A nanobody against a helical face of a gammaproteobacterial integrase

This site on an integrase from Gammaproteobacteria asks a binder to cover nonpolar surface that is interspersed with charge. Alanine, leucine, proline and aromatic side chains lie among glutamates and arginines, which are costly to take out of water unless they find a polar partner. All structures and effects described here come from a structure prediction model, and real binding may differ.

Target sequence: MKPLLLEIHRITNGYARKGGKDNRAQQQRRMLAFGEFCIAQGAHSLGQVGGKHVIRYYRSEPMAELSDRTREAHYYALKQLWKLAEKQGCPPKPFTAERRQLPKQNR

Starting nanobody, numbered sequentially rather than by an antibody scheme: QVQLQESGGGLVQPGGSLRLSCAASGSPVSDYAMGWYRQPPGKQREWVATIWIAGLELYADSVKGRFAISRDNAKNTVYLQMNDLKPEDTAVYYCNAFGGGFRSWGQGTQVTVSS

Here is the predicted structure of the unmutated complex.
């Protein structure tokens, strides 16, 4: 396993193993898929991963082909990855999700 | 370089099933994000499904719930299980391996869904 994927696995396994729902395991897979993309962009560690990787990821195939709802679910996985990796701030929001101005579901 | 050969296409009735295979040689499929694309008659090639190295499966909305992508690393092969087939699924299906910024394509296998 490439060092970046190992790093992501290590910091996210506790989050992914919380019971009751497949959602957190699926979110970990989304974090790992992003890590795979970052490796292809030349990153070897989470310290080398930044907002530019997020923007490029959302412009890449298959991400550009996904529904807005699915792209949003990936974004929340990346927000959680930023938090678990103790990175500053949040990853940049994907352009398509921001452009659509999706209404909040408060009910 | 990874080389890809699709198989398993054919003629099937609506509602039927097929399993496509993508046999790889030259490199392990476990080193790549593997995908299926299709080209319907007279249309541009469109993405169908992807399985990432870490196992995340992604599907186009038009096939979600009907198609399943999988990988067998021991056989160096990727599969597309296609269920509840519809006439609009008629296309040449291509397997694809993506890694290191490069894509490798197979030659394609024809799937025809017709009564």
């Amino acid at each position: 396993m490439k060092p970046l994927l190992l790093e992501i696995h290590r910091i996210t396994n506790g989050y992914a193993r919380k019971g009751g729902k497949d959602n957190r395991a699926q979110q970990q897979r989304r974090m790992l898929a992003f890590g795979e993309f970052c490796i292809a962009q030349g990153a070897h560690s989470l310290g080398q991963v930044g907002g530019k990787h997020v923007i490029r990821y959302y412009r890449s195939e298959p991400m550009a082909e996904l529904s807005d709802r699915t792209r949003e679910a990936h974004y929340y996985a990346l927000k959680q990855l930023w938090k678990l990796a103790e990175k500053q701030g949040c990853p940049p929001k994907p352009f398509t999700a921001e452009r659509r101005q999706l209404p909040k579901q408060n009910r | 370089q990874v080389q890809l050969q699709e198989s398993g296409g054919g003629l099937v009735q609506p509602g039927g099933s097929l399993r496509l295979s993508c046999a790889a040689s030259g490199s392990p499929v476990s080193d790549y994000a593997m995908g299926w694309y299709r080209q319907p008659p007279g249309k541009q090639r469109e993405w169908v499904a992807t399985i990432w190295i870490a196992g995340l499966e992604l599907y186009a909305d038009s096939v979600k719930g009907r198609f399943a992508i999988s990988r067998d690393n021991a056989k160096n092969t990727v599969y597309l299980q296609m269920n509840d087939l519809k006439p609009e699924d008629t296309a040449v299906y291509y397997c694809n391996a993506f890694g290191g910024g490069f894509r490798s394509w197979g030659q394609g296998t024809q799937v025809t869904v017709s009564s």

The starting design leans on CDR2. Its W52 lies against target A33, E36, Y57 and P62, while the backbone at I53 and A54 hydrogen bonds to target E36. Binder L56 rests on target R29 and R30, and binder L58 on target L66. From the framework, W47 covers target P62, E65 and L66, and Y37 hydrogen bonds to target E61.

Round 1 makes the CDR2 substitution A54L, which scores below the starting design. The alanine fits against target L32 while its backbone bonds to target E36, and with leucine the model finds no reliable placement for the binder. A larger side chain may hold the loop too far out to keep that bond.

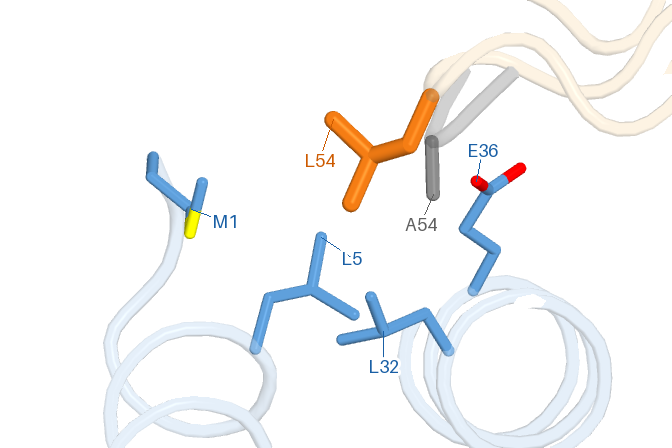
A54L near target L5, L32 and E36, with the old side chain in gray, the new one in orange and target residues in blue. The close-ups each come from a single predicted structure, whose polar contacts are dashed; a bond that most other predictions lack is treated as absent in the text.

In round 2, W52S/L56M/L58N is predicted to be strongly deleterious. The three original CDR2 side chains cover target P62, R30 and L66, among others, and the variant has no dependable pose. Serine and asparagine remove much nonpolar surface, a plausible cause, although the substitutions cannot be judged separately.

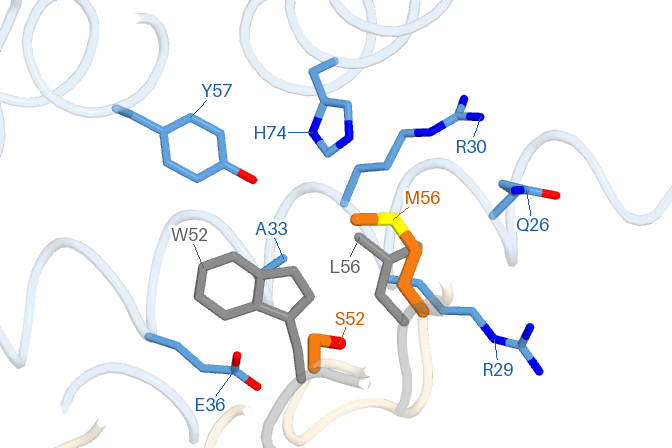
W52S and L56M with target R29, R30, A33, E36 and Y57.

Round 3 tests L56D alone, and the modelled interaction gets much weaker. Leucine lies along target R29 and R30, whereas aspartate leaves the binder without a clear placement. An acid might seem a natural partner for arginines, but the result suggests that this position uses the hydrocarbon part of their side chains.

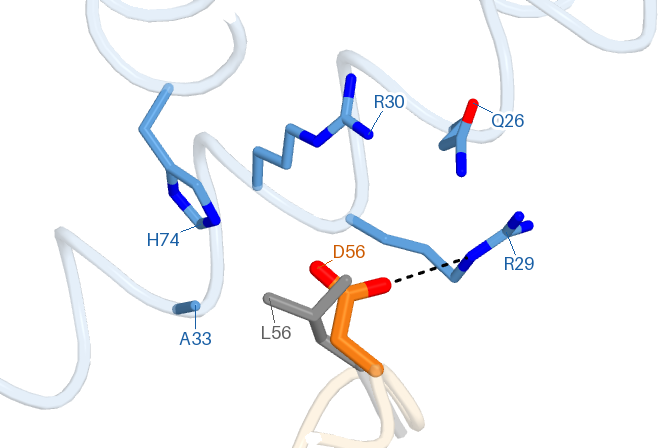
L56D beside target Q26, R29, R30 and A33.

Round 4 combines W52F/A54Y/R103E and is computed to be unfavorable. It shrinks the ring over target A33 and P62, adds bulk beside target L32, and reverses a CDR3 charge that grazes target E61. The new contacts cannot be read reliably. Crowding at binder position 54 would agree with round 1, and repulsion between the glutamates is also possible.

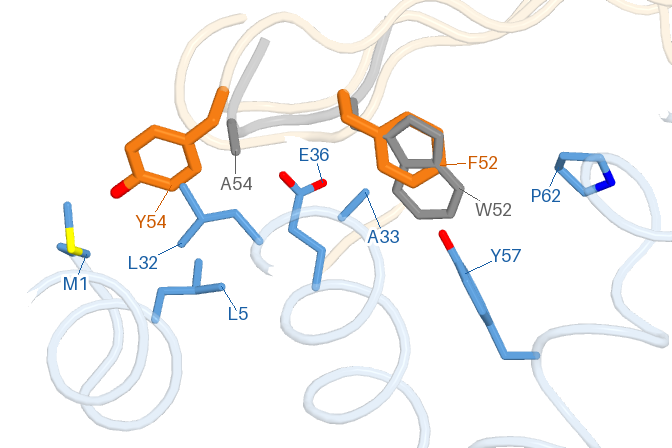
W52F and A54Y with target L32, A33, E36, Y57 and P62.

With T50Y/W52N/R103N, round 5 scores far below the starting design. Binder T50 and R103 only brush target P62 and E61, respectively, so the broadest contact at stake belongs to W52. No convincing complex emerges, perhaps because the aromatic face is gone or because tyrosine is too large for position 50.

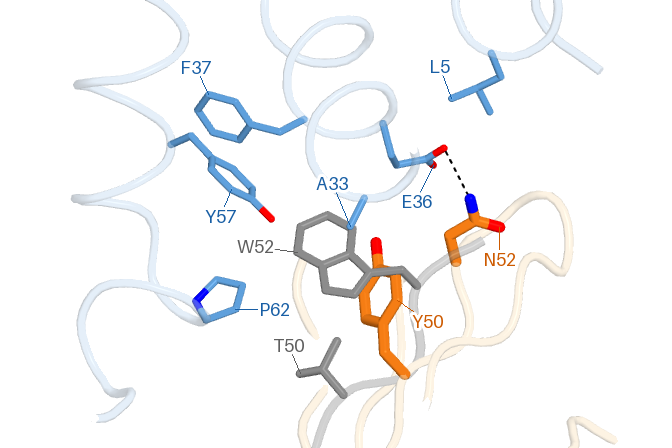
T50Y and W52N with target A33, E36, F37, Y57 and P62.

Round 6 takes W52F by itself, and it is predicted to be strongly beneficial. Phenylalanine keeps the contacts with target A33, E36 and P62 and gives up the one with Y57. The smaller ring may seat more easily between these helices. This also points to A54Y, R103E or both as the liability in round 4. The W52F variant becomes the best design so far.

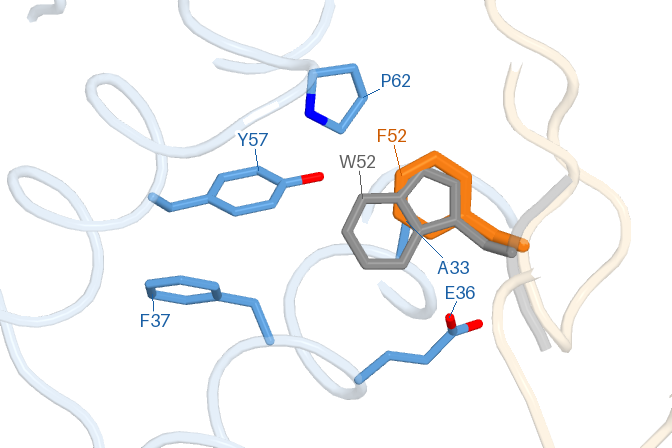
W52F among target A33, E36, F37, Y57 and P62.

Round 7 adds M34I/F98L/G99W, a combination predicted to be neutral. In CDR3, F98 rests on target A40, which leucine hardly reaches. Neither CDR1 position 34 nor CDR3 position 99 engages the target consistently before or after, so the added tryptophan appears to go unused. These substitutions are not carried forward.

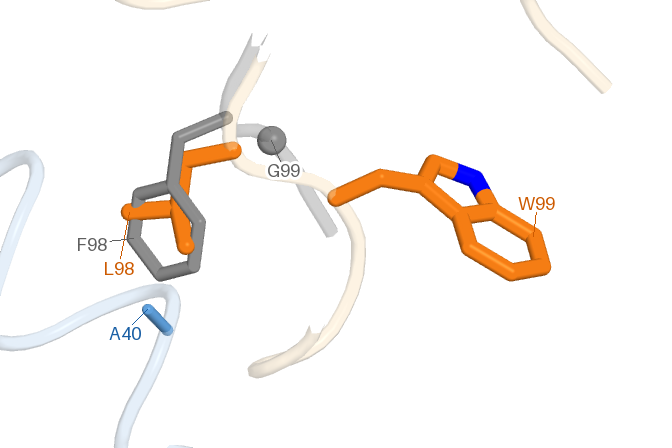
F98L and G99W with target A40.

In round 8, G99W/G100T/R103T scores above the best design so far. Where glycine has no lasting contact, W99 lies against target E36, F37, Y57 and S60 and hydrogen bonds to the backbone of target E61. Binder F98 also gains contact with target E61 and P62, while neither threonine holds on to the target. An indole suits this mixed patch because it offers both a broad face and a hydrogen bond donor. Since it finds no partner in round 7, its placement probably depends on the surrounding loop. All three substitutions are kept.

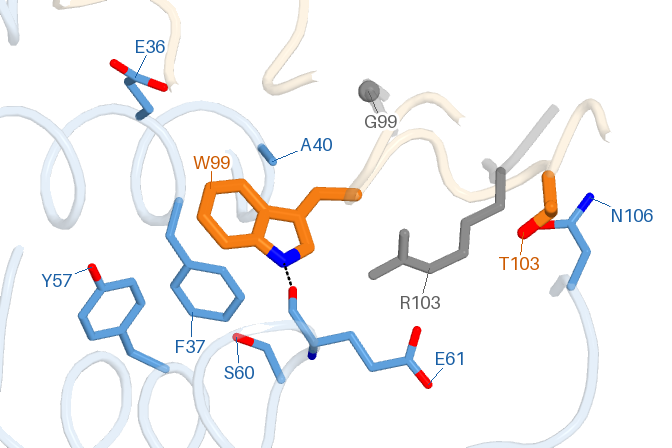
G99W and R103T with target E36, F37, Y57, S60 and E61, the old binder laid onto the new pose.

Round 9 introduces I53P/L56F/T103D, and the modelled interaction becomes far weaker. The binder has no trustworthy pose. I53 bonds to target E36 through its backbone, and proline lacks the amide hydrogen to donate to a carboxylate. That is a likely cause, though the ring replacing leucine beside target R29 and R30, or the new CDR3 charge, may contribute.

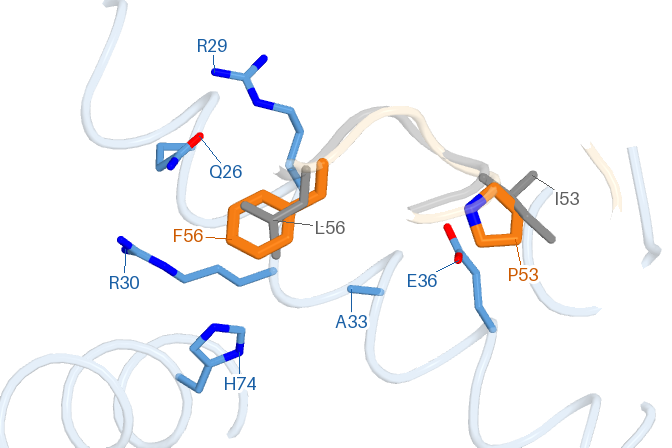
I53P and L56F with target R29, R30, A33 and E36, the variant laid onto the earlier design's pose.

The CDR3 pair F98L/F102Y, in round 10, is computed to be favorable. Phenylalanine at 98 touches target E61 and P62, and leucine retains only P62. Position 102 stays out of steady contact with either ring. Binder W99 trades target S60 for A40, and binder Y37 loses its hydrogen bond to target E61. A smaller neighbor may let the tryptophan settle differently, but the contacts do not clearly explain the gain. Both substitutions join the best design so far.

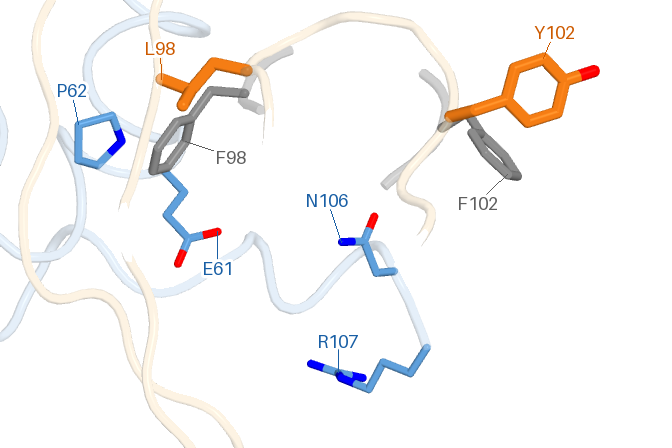
F98L and F102Y with target E61, P62, N106 and R107.

Round 11 tries T50W in CDR2, which scores far below the best design so far. Threonine by now sits against target P62, and tryptophan touches the same residue without gaining another. The contacts alone do not account for the drop, but limited room would fit both this result and the tyrosine in round 5.

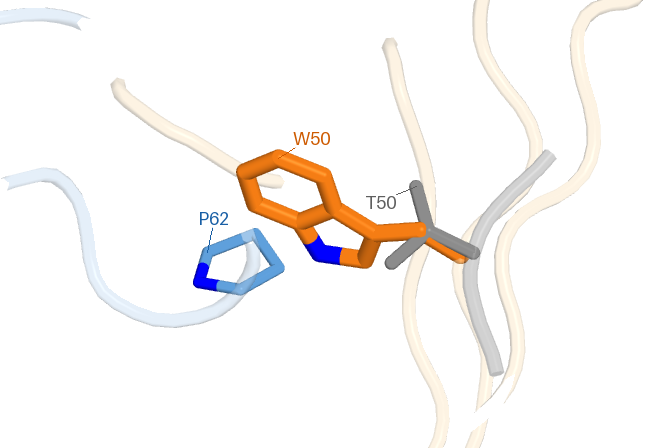
T50W beside target P62.

In round 12, L56Y/L98R is predicted to be highly deleterious. Tyrosine keeps the leucine's contacts with target R29, R30 and A33, reaches Q26 and H74, and hydrogen bonds to R30 and H74. Binder Y37 and D61 also gain hydrogen bonds, to target E61 and the backbone of target S67. In CDR3, however, R98 leaves target P62 and only skims E61, while binder W99 loses target E36, F37 and A40. The added polar bonds apparently fail to repay the disturbed CDR3 packing.

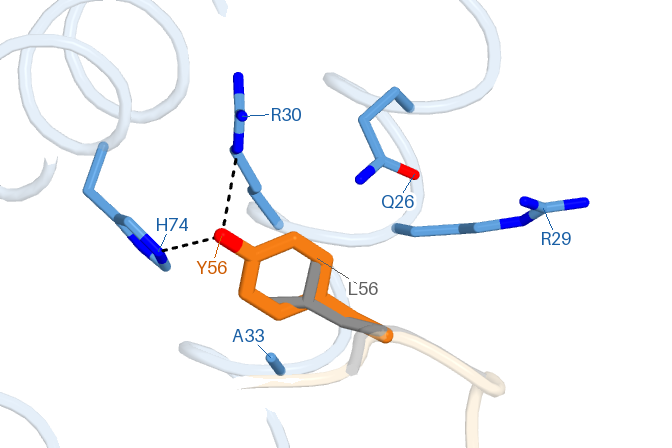
L56Y with target Q26, R29, R30, A33 and H74.

Round 13 makes P28T/L56D/W99G, and the modelled interaction weakens sharply. The binder can no longer be placed with confidence. Its P28, in CDR1, has no regular partner, so the likelier causes are the aspartate already seen in round 3 and the removal of the indole from target E36, F37, A40 and E61.

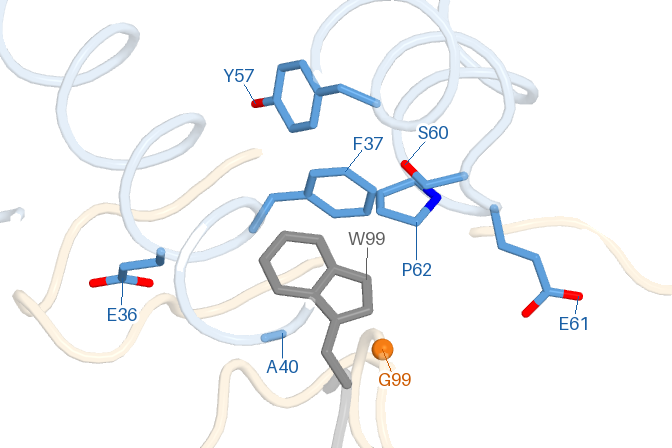
W99G with target E36, F37, A40 and E61.

Round 14 changes the binder's own alanine 33, in CDR1, and this A33I substitution is computed to be unfavorable. Alanine scarcely meets target E36, while isoleucine presses against it. Binder W99 meanwhile loses that glutamate and picks up target S60, which suggests that the two binder side chains compete for space.

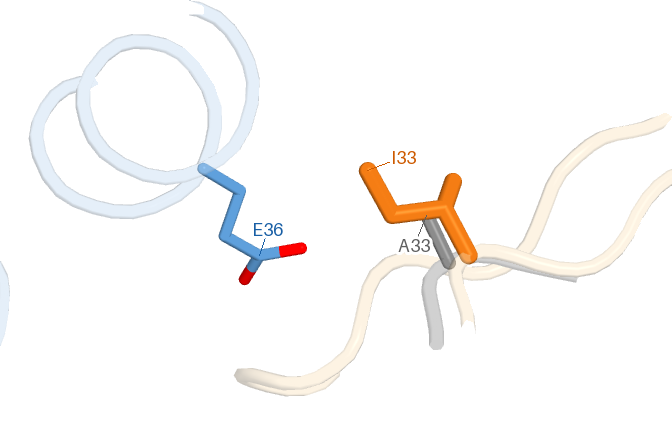
Binder A33I beside target E36.

At the same binder position, A33N in round 15 scores far below the best design so far. Asparagine loses even the alanine's light touch on target E36. Binder F52 and W99 also come away from that glutamate, and the backbone bond from binder I53 disappears. Together with round 14, this implies that a small residue here lets its neighbors close around target E36.

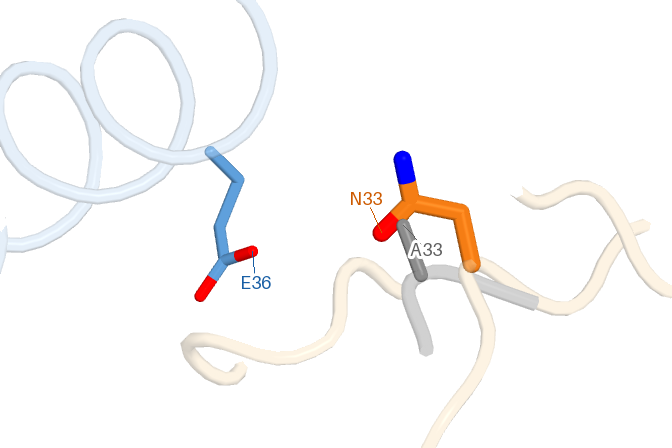
Binder A33N beside target E36.

Round 16 brings F52L/I53R/L98I, which is computed to be very unfavorable. The original residues together cover target A33, E36 and P62, and the variant yields no credible pose. Loss of the flat ring, a new charge in CDR2 and altered branching in CDR3 are all possible causes.

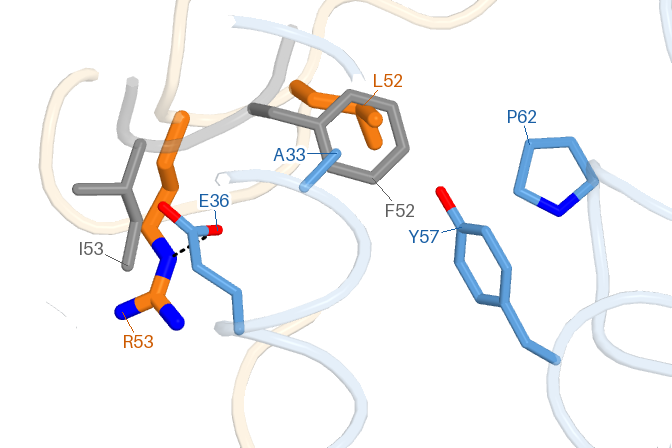
F52L and I53R with target A33, E36, Y57 and P62.

The best design overall is that of round 10, carrying W52F/F98L/G99W/G100T/F102Y/R103T. It scores far above the starting nanobody, and its interface is predicted with confidence.

Final sequence: QVQLQESGGGLVQPGGSLRLSCAASGSPVSDYAMGWYRQPPGKQREWVATIFIAGLELYADSVKGRFAISRDNAKNTVYLQMNDLKPEDTAVYYCNALWTGYTSWGQGTQVTVSS

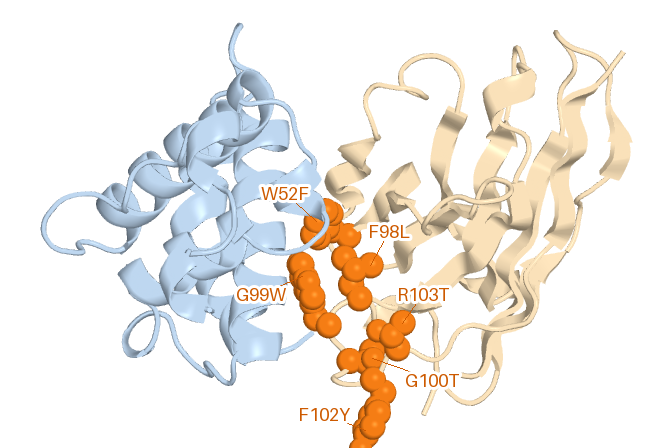
The whole final complex, with the target in pale blue, the binder in pale orange and side chains that differ from the start as orange spheres.

The predictions favor a binder that surrounds target E36 and P62 with closely fitted, mostly nonpolar side chains and meets the charge of E36 with backbone hydrogen bonds from binder positions 53 and 54. Phenylalanine at binder position 52 is the clearest single gain. Tryptophan at 99 extends the interface to target F37, A40 and the backbone of E61, and leucine at 98 covers target P62, although both are favored only in combination with other CDR3 substitutions. Leucine at 56 suits target R29 and R30. Binder Y37, W47 and L58 complete the contact along target E61 to L66, but none is varied alone.

The predictions also favor keeping binder A33, T50 and A54 small, and they disfavor aspartate at 56 despite the nearby arginines. On the weaker evidence of combined substitutions, they argue against a nonaromatic residue at 52, proline at 53 and arginine at 98, and against gaining hydrogen bonds elsewhere at the expense of the packing around binder W99.